The starting design was a 118-residue nanobody modelled against a STAS domain-containing protein from Kitasatospora. It sat with CDR3 and one face of its framework against the target's helices and neighbouring loops, with CDR1 and CDR2 also in contact. All structures and binding effects described here were predicted by computer, and none was measured. Residues are numbered sequentially along each chain.

Target: MSAPSEFPRRSTRPGAPLLRVTSTTIPGSAAIIHVHGDVDQDTRRALDEALAEAIVDRPPLLVVDLAGLGFCYSVCLNTLLSARRDANAAGTRMALAAVTPQALRVLKLTETDRLFTLHDSVHAALDGESDRPTG

Starting nanobody: QVQLQESGGGLVQAGGSLRLSCAASGSISNILLTGWYRQAPGKEREFVAAISSSGSTDYADSVKGRFTISRDNAKNTVYLQMNSLKPEDTAVYYCAVITYGIEIQDYWGQGTQVTVSS

This is the structural model for those sequences.
């Protein structure tokens, strides 16, 4: 039995990174993780590490900026759900900002959108979540 | 594990119709979402249509009103009925499923070619 599991990759460019993750810290207030590109099995480590690192200091809020996100499928969902569990355990509130139409579609159809707080932008997330008591 | 078998692709004249099938087997009780994606040469893969386990559907704007996704639970098969086909619909069409469990996983078919001649 031959299992043709290989899927043609989106937007493949040899030699270029498929995912870039950067962070912004607002001390005492929020950690913001900016995601650019596709999250798959080969690229997810950068995002996993950035999210774990952001949660270490137990900020009141973690914002994941998805404006630059390419496709979001199983690996992307698992990464976000894992970060949600870790943030919850740390007492950190978590919000997703600027979810692209493709990622939002997957979240809604899998009914995982109800597990996340969603905002249209990083600014909206910072504004809307910073007014909440977090303890 | 989920295995997917697509069928129904082929050559058709503009304005014509095709029905694609995606038959799923294996550990299929945990499927959350079945979808169709397509990729034309030199272009990025794009979403076409999806149907959730609860029966909710969604479509790309470019295919709304022309394509219909449906599911036959007795056959564990998802269909994409493609009407009013245009040359711009020419692509390899891939079926994909998302499953739940300890982790969410996805599975993809090998793809089926759809060619729409003008």

The binder's Tyr37, Ile98, Asp106 and Trp108 gathered around target Tyr73, while its Ile104 lay against the helix carrying Ser74, Leu77 and Leu81. Binder Leu32, Leu33, Phe47 and Asp58 covered a second helical patch at Arg105, Leu109 and Thr110. Framework residues also met the target's N-terminal loop around Phe7. Each mutant was made from the parent sequence, meaning the best design at that point, and compared with it.

I98K, in CDR3, decreased predicted affinity sharply. Ile98 had rested against target Tyr73 and Thr110, and the mutant could not be placed reliably. A likely cause was the cost of burying a charge where a hydrophobic side chain had been.

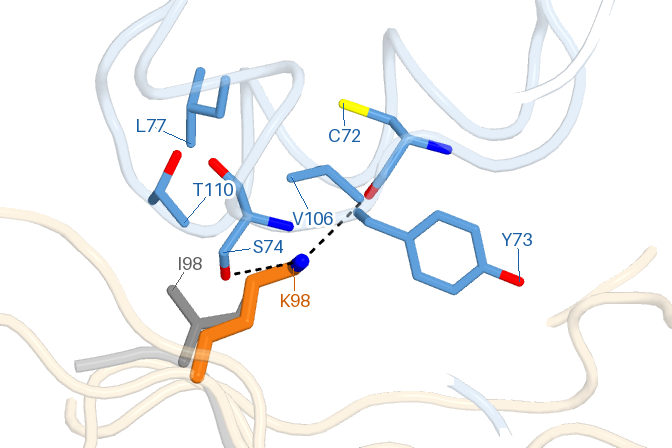
I98K near target Tyr73, Ser74 and Thr110, with the old side chain in gray, the new one in orange and target residues in blue. In every panel, a dashed line is a polar contact in that particular model; some don't hold up in repeat predictions, and the text doesn't count them.

D58V, in CDR2, gave a large predicted loss. Asp58 had formed a salt bridge with target Arg105, which neutral valine cannot do, and no dependable binding arrangement emerged.

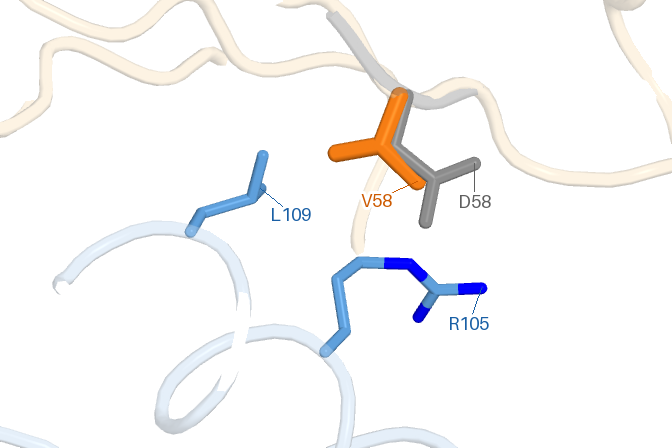
D58V overlaid on the parent's pose, beside target Arg105 and Leu109.

With I104V, in CDR3, predicted affinity was lower. Ile104 had touched target Ser74, Leu77 and Leu81 and hydrogen-bonded through its backbone to Asn78. The mutant's placement was uncertain, but valine, one carbon smaller, probably covered the leucines less well.

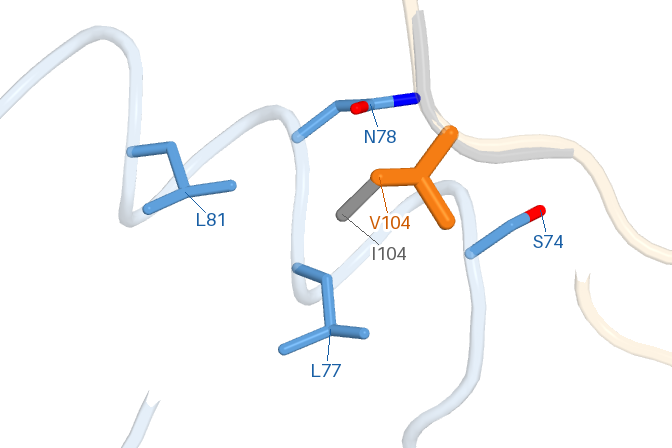
I104V with target Ser74, Leu77, Asn78 and Leu81.

D58W was predicted to weaken binding greatly, and the mutant had no well-defined pose. Tryptophan can stack against arginine, but here that apparently could not replace the salt bridge to target Arg105.

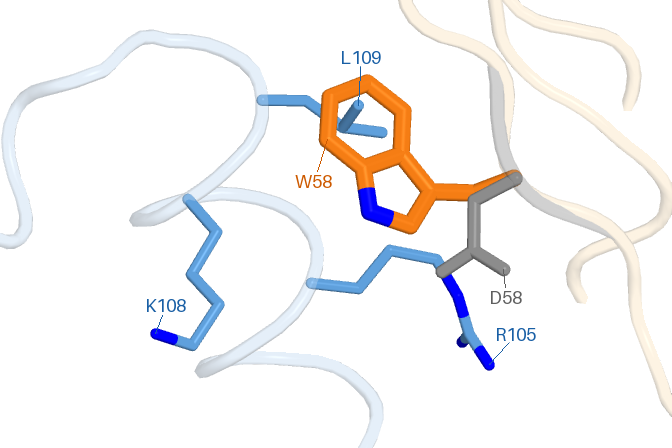
D58W overlaid on the parent's pose, beside target Arg105, Lys108 and Leu109.

A96S, at the base of CDR3, increased predicted affinity. Alanine had only grazed target Tyr73, whereas serine lay against it and formed a hydrogen bond. Binder Gln39 also picked up contact with target Phe7. The added hydroxyl probably helped by giving the tyrosine a polar partner while taking little extra room. This mutant became the parent sequence.

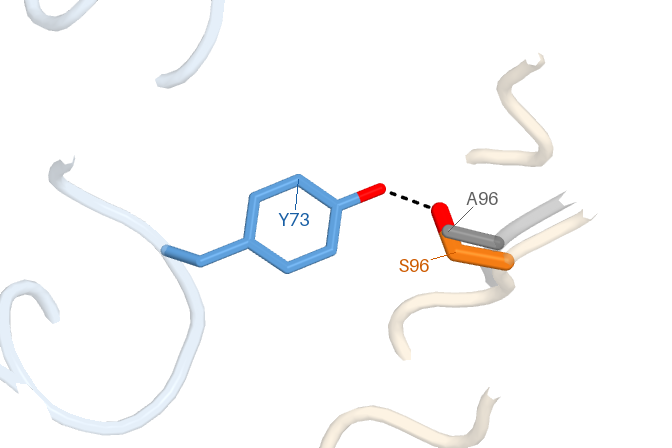
A96S beside target Tyr73.

I98Y was predicted to destabilize the complex. Tyrosine exchanged isoleucine's contacts with target Tyr73 and Thr110 for contacts with Ser74 and Val106 and a hydrogen bond to the Cys72 backbone. Meanwhile, binder Tyr37 and Ser96 lost their packing against Tyr73, and Ser96 lost its hydrogen bond. The larger ring seemed to make its own contacts at its neighbours' expense.

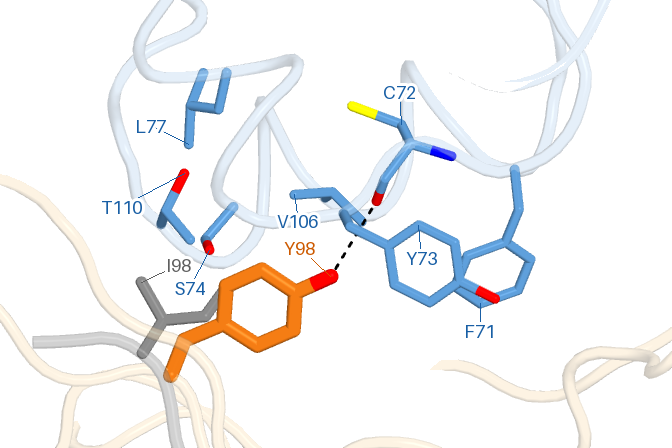
I98Y among target Cys72, Tyr73, Ser74, Val106 and Thr110.

Predicted affinity was much lower for D58Y, which could not be positioned with confidence. Tyrosine offers a hydroxyl but no negative charge, so hydrogen-bonding ability alone appeared insufficient opposite target Arg105.

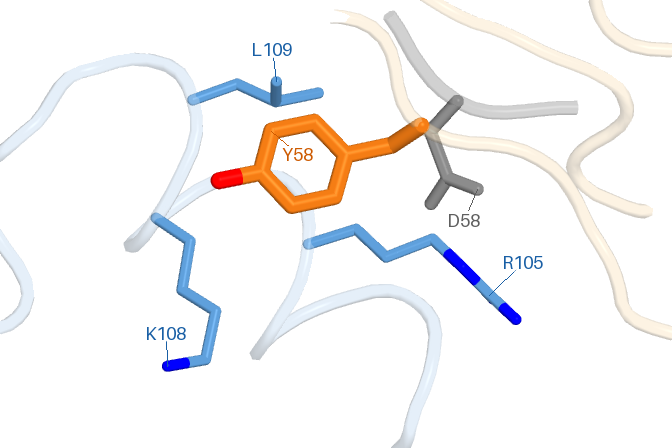
D58Y with target Arg105, Lys108 and Leu109.

S96K brought a large predicted loss. It removed the hydroxyl that had bonded to target Tyr73, and the mutant's binding geometry was unresolved. Long, charged lysine probably did not fit a site that had accommodated alanine and serine.

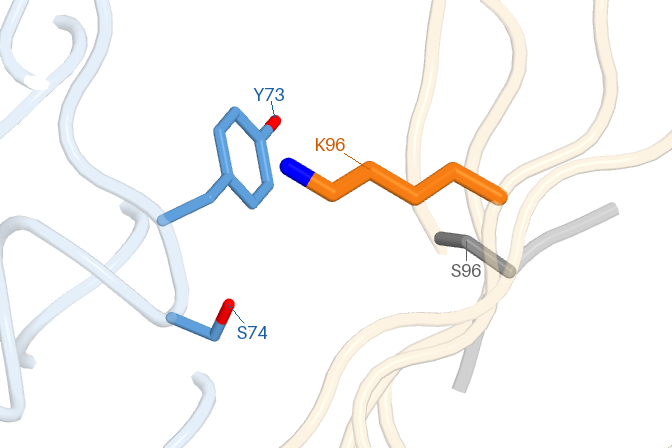
S96K near target Tyr73 and Ser74.

S96G decreased predicted affinity. With no side chain, glycine made only marginal contact with target Tyr73 and lacked serine's hydrogen bond. This suggested that small size was not enough and that the hydroxyl itself contributed.

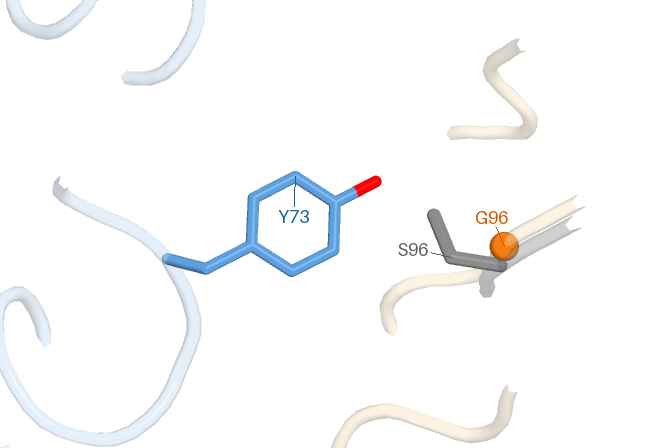
S96G beside target Tyr73.

D58I was predicted to destabilize the complex severely, and it yielded no trustworthy pose. Aliphatic and aromatic replacements had now fared alike at this position, which pointed to the missing charge pair with target Arg105 as the common cause.

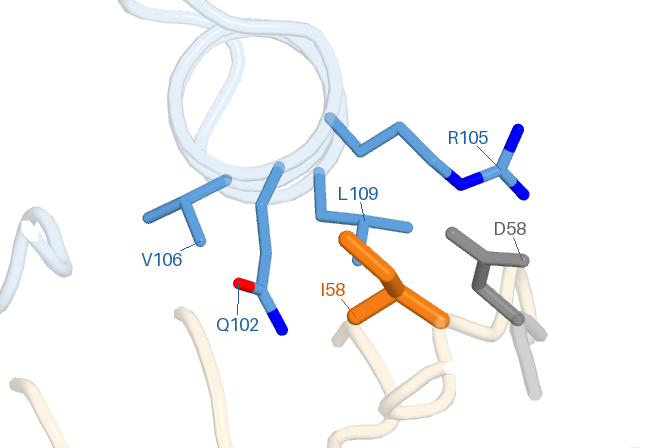
D58I with target Gln102, Arg105, Val106 and Leu109.

I98L gave a predicted gain. Leucine stayed against target Tyr73 and touched Ser74 in place of Thr110. Elsewhere, binder Leu32 left target Thr110, binder Gln39 left target Phe7, and binder Asp106 lost its hydrogen bond to the target's Ser74 backbone. These contacts did not explain the gain, although leucine's different branching may have fitted more comfortably while keeping the site nonpolar. The parent sequence now carried A96S and I98L.

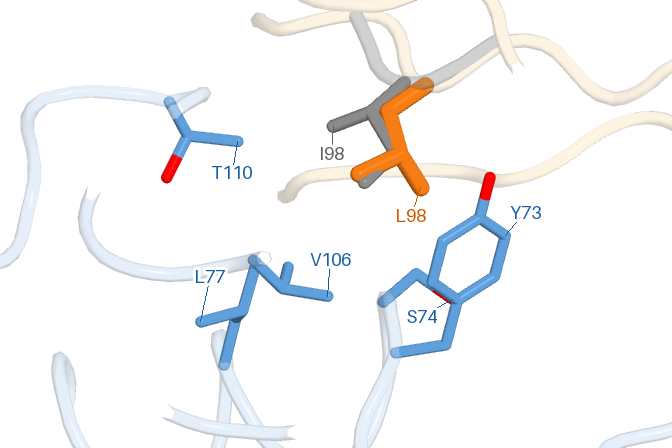
I98L among target Tyr73, Ser74, Leu77, Val106 and Thr110.

I104F was predicted to strengthen binding. In this parent, Ile104 had rested on target Ser74 and Leu77. Phenylalanine kept those contacts and the backbone hydrogen bond to Asn78, and extended its packing to Asn78, Leu81, Thr110 and Thr112. Binder Asp106 regained its bond to the target's Ser74 backbone, while binder Leu33 and Tyr37 lost packing against target Thr110 and Tyr73, respectively. Taken with the valine result, this suggested a roomy, partly hydrophobic site that a larger side chain filled better. I104F joined the parent sequence.

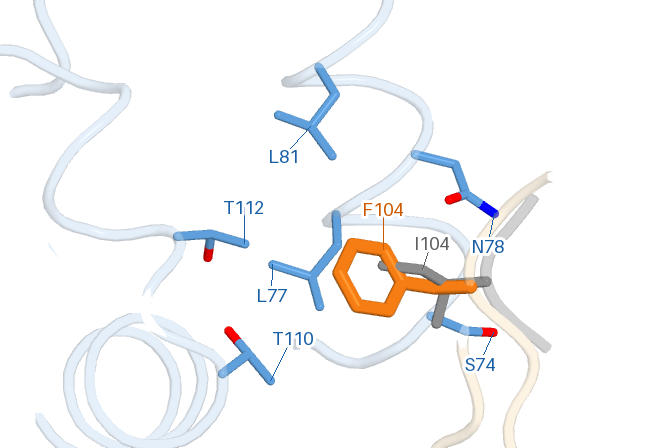
I104F with target Ser74, Leu77, Asn78, Leu81, Thr110 and Thr112.

Q105S, in CDR3, left predicted affinity about the same. Both glutamine and serine merely brushed target Ser74, so shortening this polar side chain changed little at the interface. The substitution was not kept.

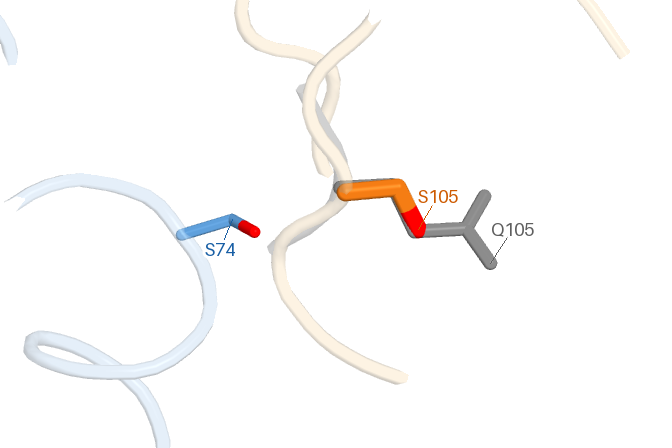
Q105S near target Ser74.

With L33R, in CDR1, predicted affinity decreased steeply. Arginine still touched target Leu109, as leucine had, but binder Asp58 lost the contact it had by then with that residue. Binder Ser96 also lost its packing and hydrogen bond with target Tyr73. A long, charged side chain on this hydrophobic patch may have unsettled the surrounding interface.

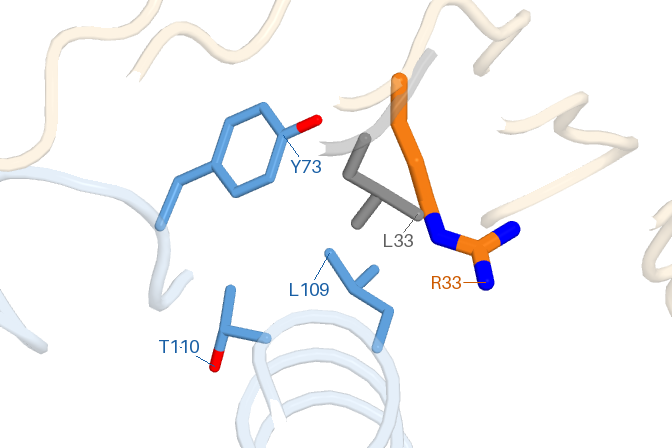
L33R with target Tyr73, Leu109 and Thr110.

D106F, in CDR3, produced a large predicted loss. Asp106 had hydrogen-bonded to both the side chain and the backbone of target Ser74. Phenylalanine kept the packing against Tyr73 and Ser74 and reached target Val106, but made no hydrogen bonds to Ser74. Nearby, binder Ser96 lost its bond to Tyr73, binder Asp58 left target Leu109, and binder Tyr37 shifted from target Phe71 to Tyr73. Neither the new packing nor a new backbone hydrogen bond between binder Trp108 and target Pro4 seemed to compensate for the lost polar network.

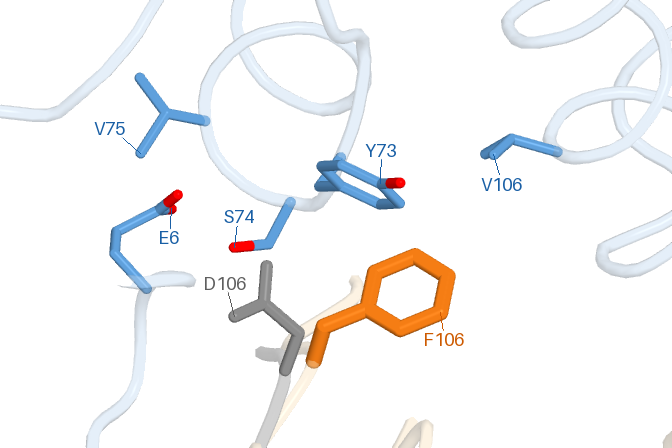
D106F near target Tyr73, Ser74, Val75 and Val106.

Predicted affinity was essentially unchanged by S96T. Threonine preserved serine's packing and hydrogen bond with target Tyr73, consistent with the hydroxyl being the useful feature and an extra methyl being tolerated. The parent sequence retained serine.

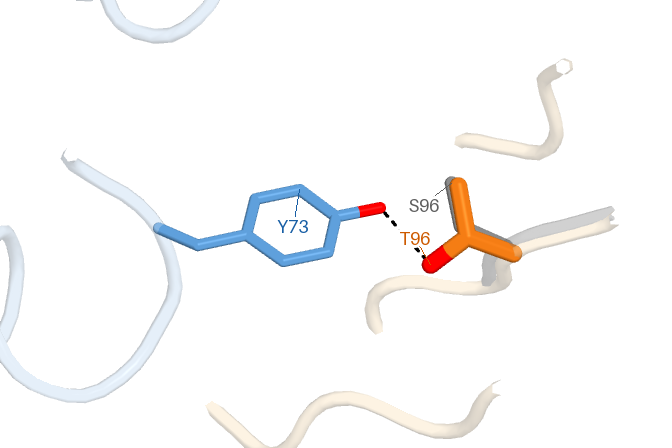
S96T beside target Tyr73.

Q105N made no appreciable difference to predicted affinity and was not carried forward. Asparagine, like the longer glutamine, hardly reached target Ser74, again suggesting that this side chain contributed little.

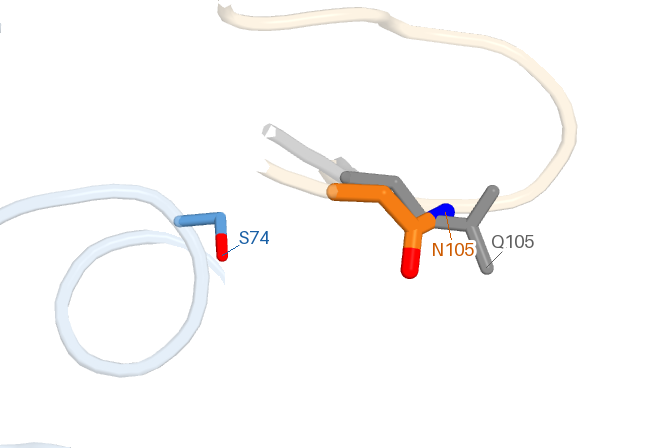
Q105N near target Ser74.

The best design overall combined A96S, I98L and I104F, all in CDR3. Its predicted affinity was far higher than that of the starting design, and its interface was modelled with confidence.

Final nanobody: QVQLQESGGGLVQAGGSLRLSCAASGSISNILLTGWYRQAPGKEREFVAAISSSGSTDYADSVKGRFTISRDNAKNTVYLQMNSLKPEDTAVYYCSVLTYGIEFQDYWGQGTQVTVSS

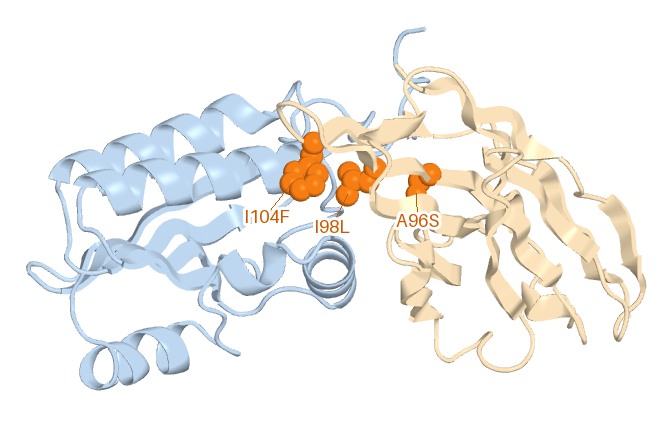
The final complex, with the target in pale blue, the binder in pale orange and the side chains from A96S, I98L and I104F as orange spheres.

Against this target, the predictions favored hydrophobic packing alongside specific polar contacts. At binder position 104, phenylalanine did better than smaller aliphatic residues, spanning target Leu77, Leu81, Thr110 and Thr112. Beside target Tyr73, they favored leucine at 98 and a small hydroxyl-bearing residue, serine or threonine, at 96. They also favored keeping binder Asp58 paired with target Arg105, binder Asp106 bonded to target Ser74, and binder Leu33 against target Leu109. Position 105 tolerated the smaller polar residues tried, while framework contacts such as Arg45 and Trp108 were never varied. The changes to avoid, by these predictions, were positive charges at 33, 96 or 98, aliphatic or aromatic residues at 58, phenylalanine at 106, tyrosine at 98, and trimming the side chain at 96 or 104.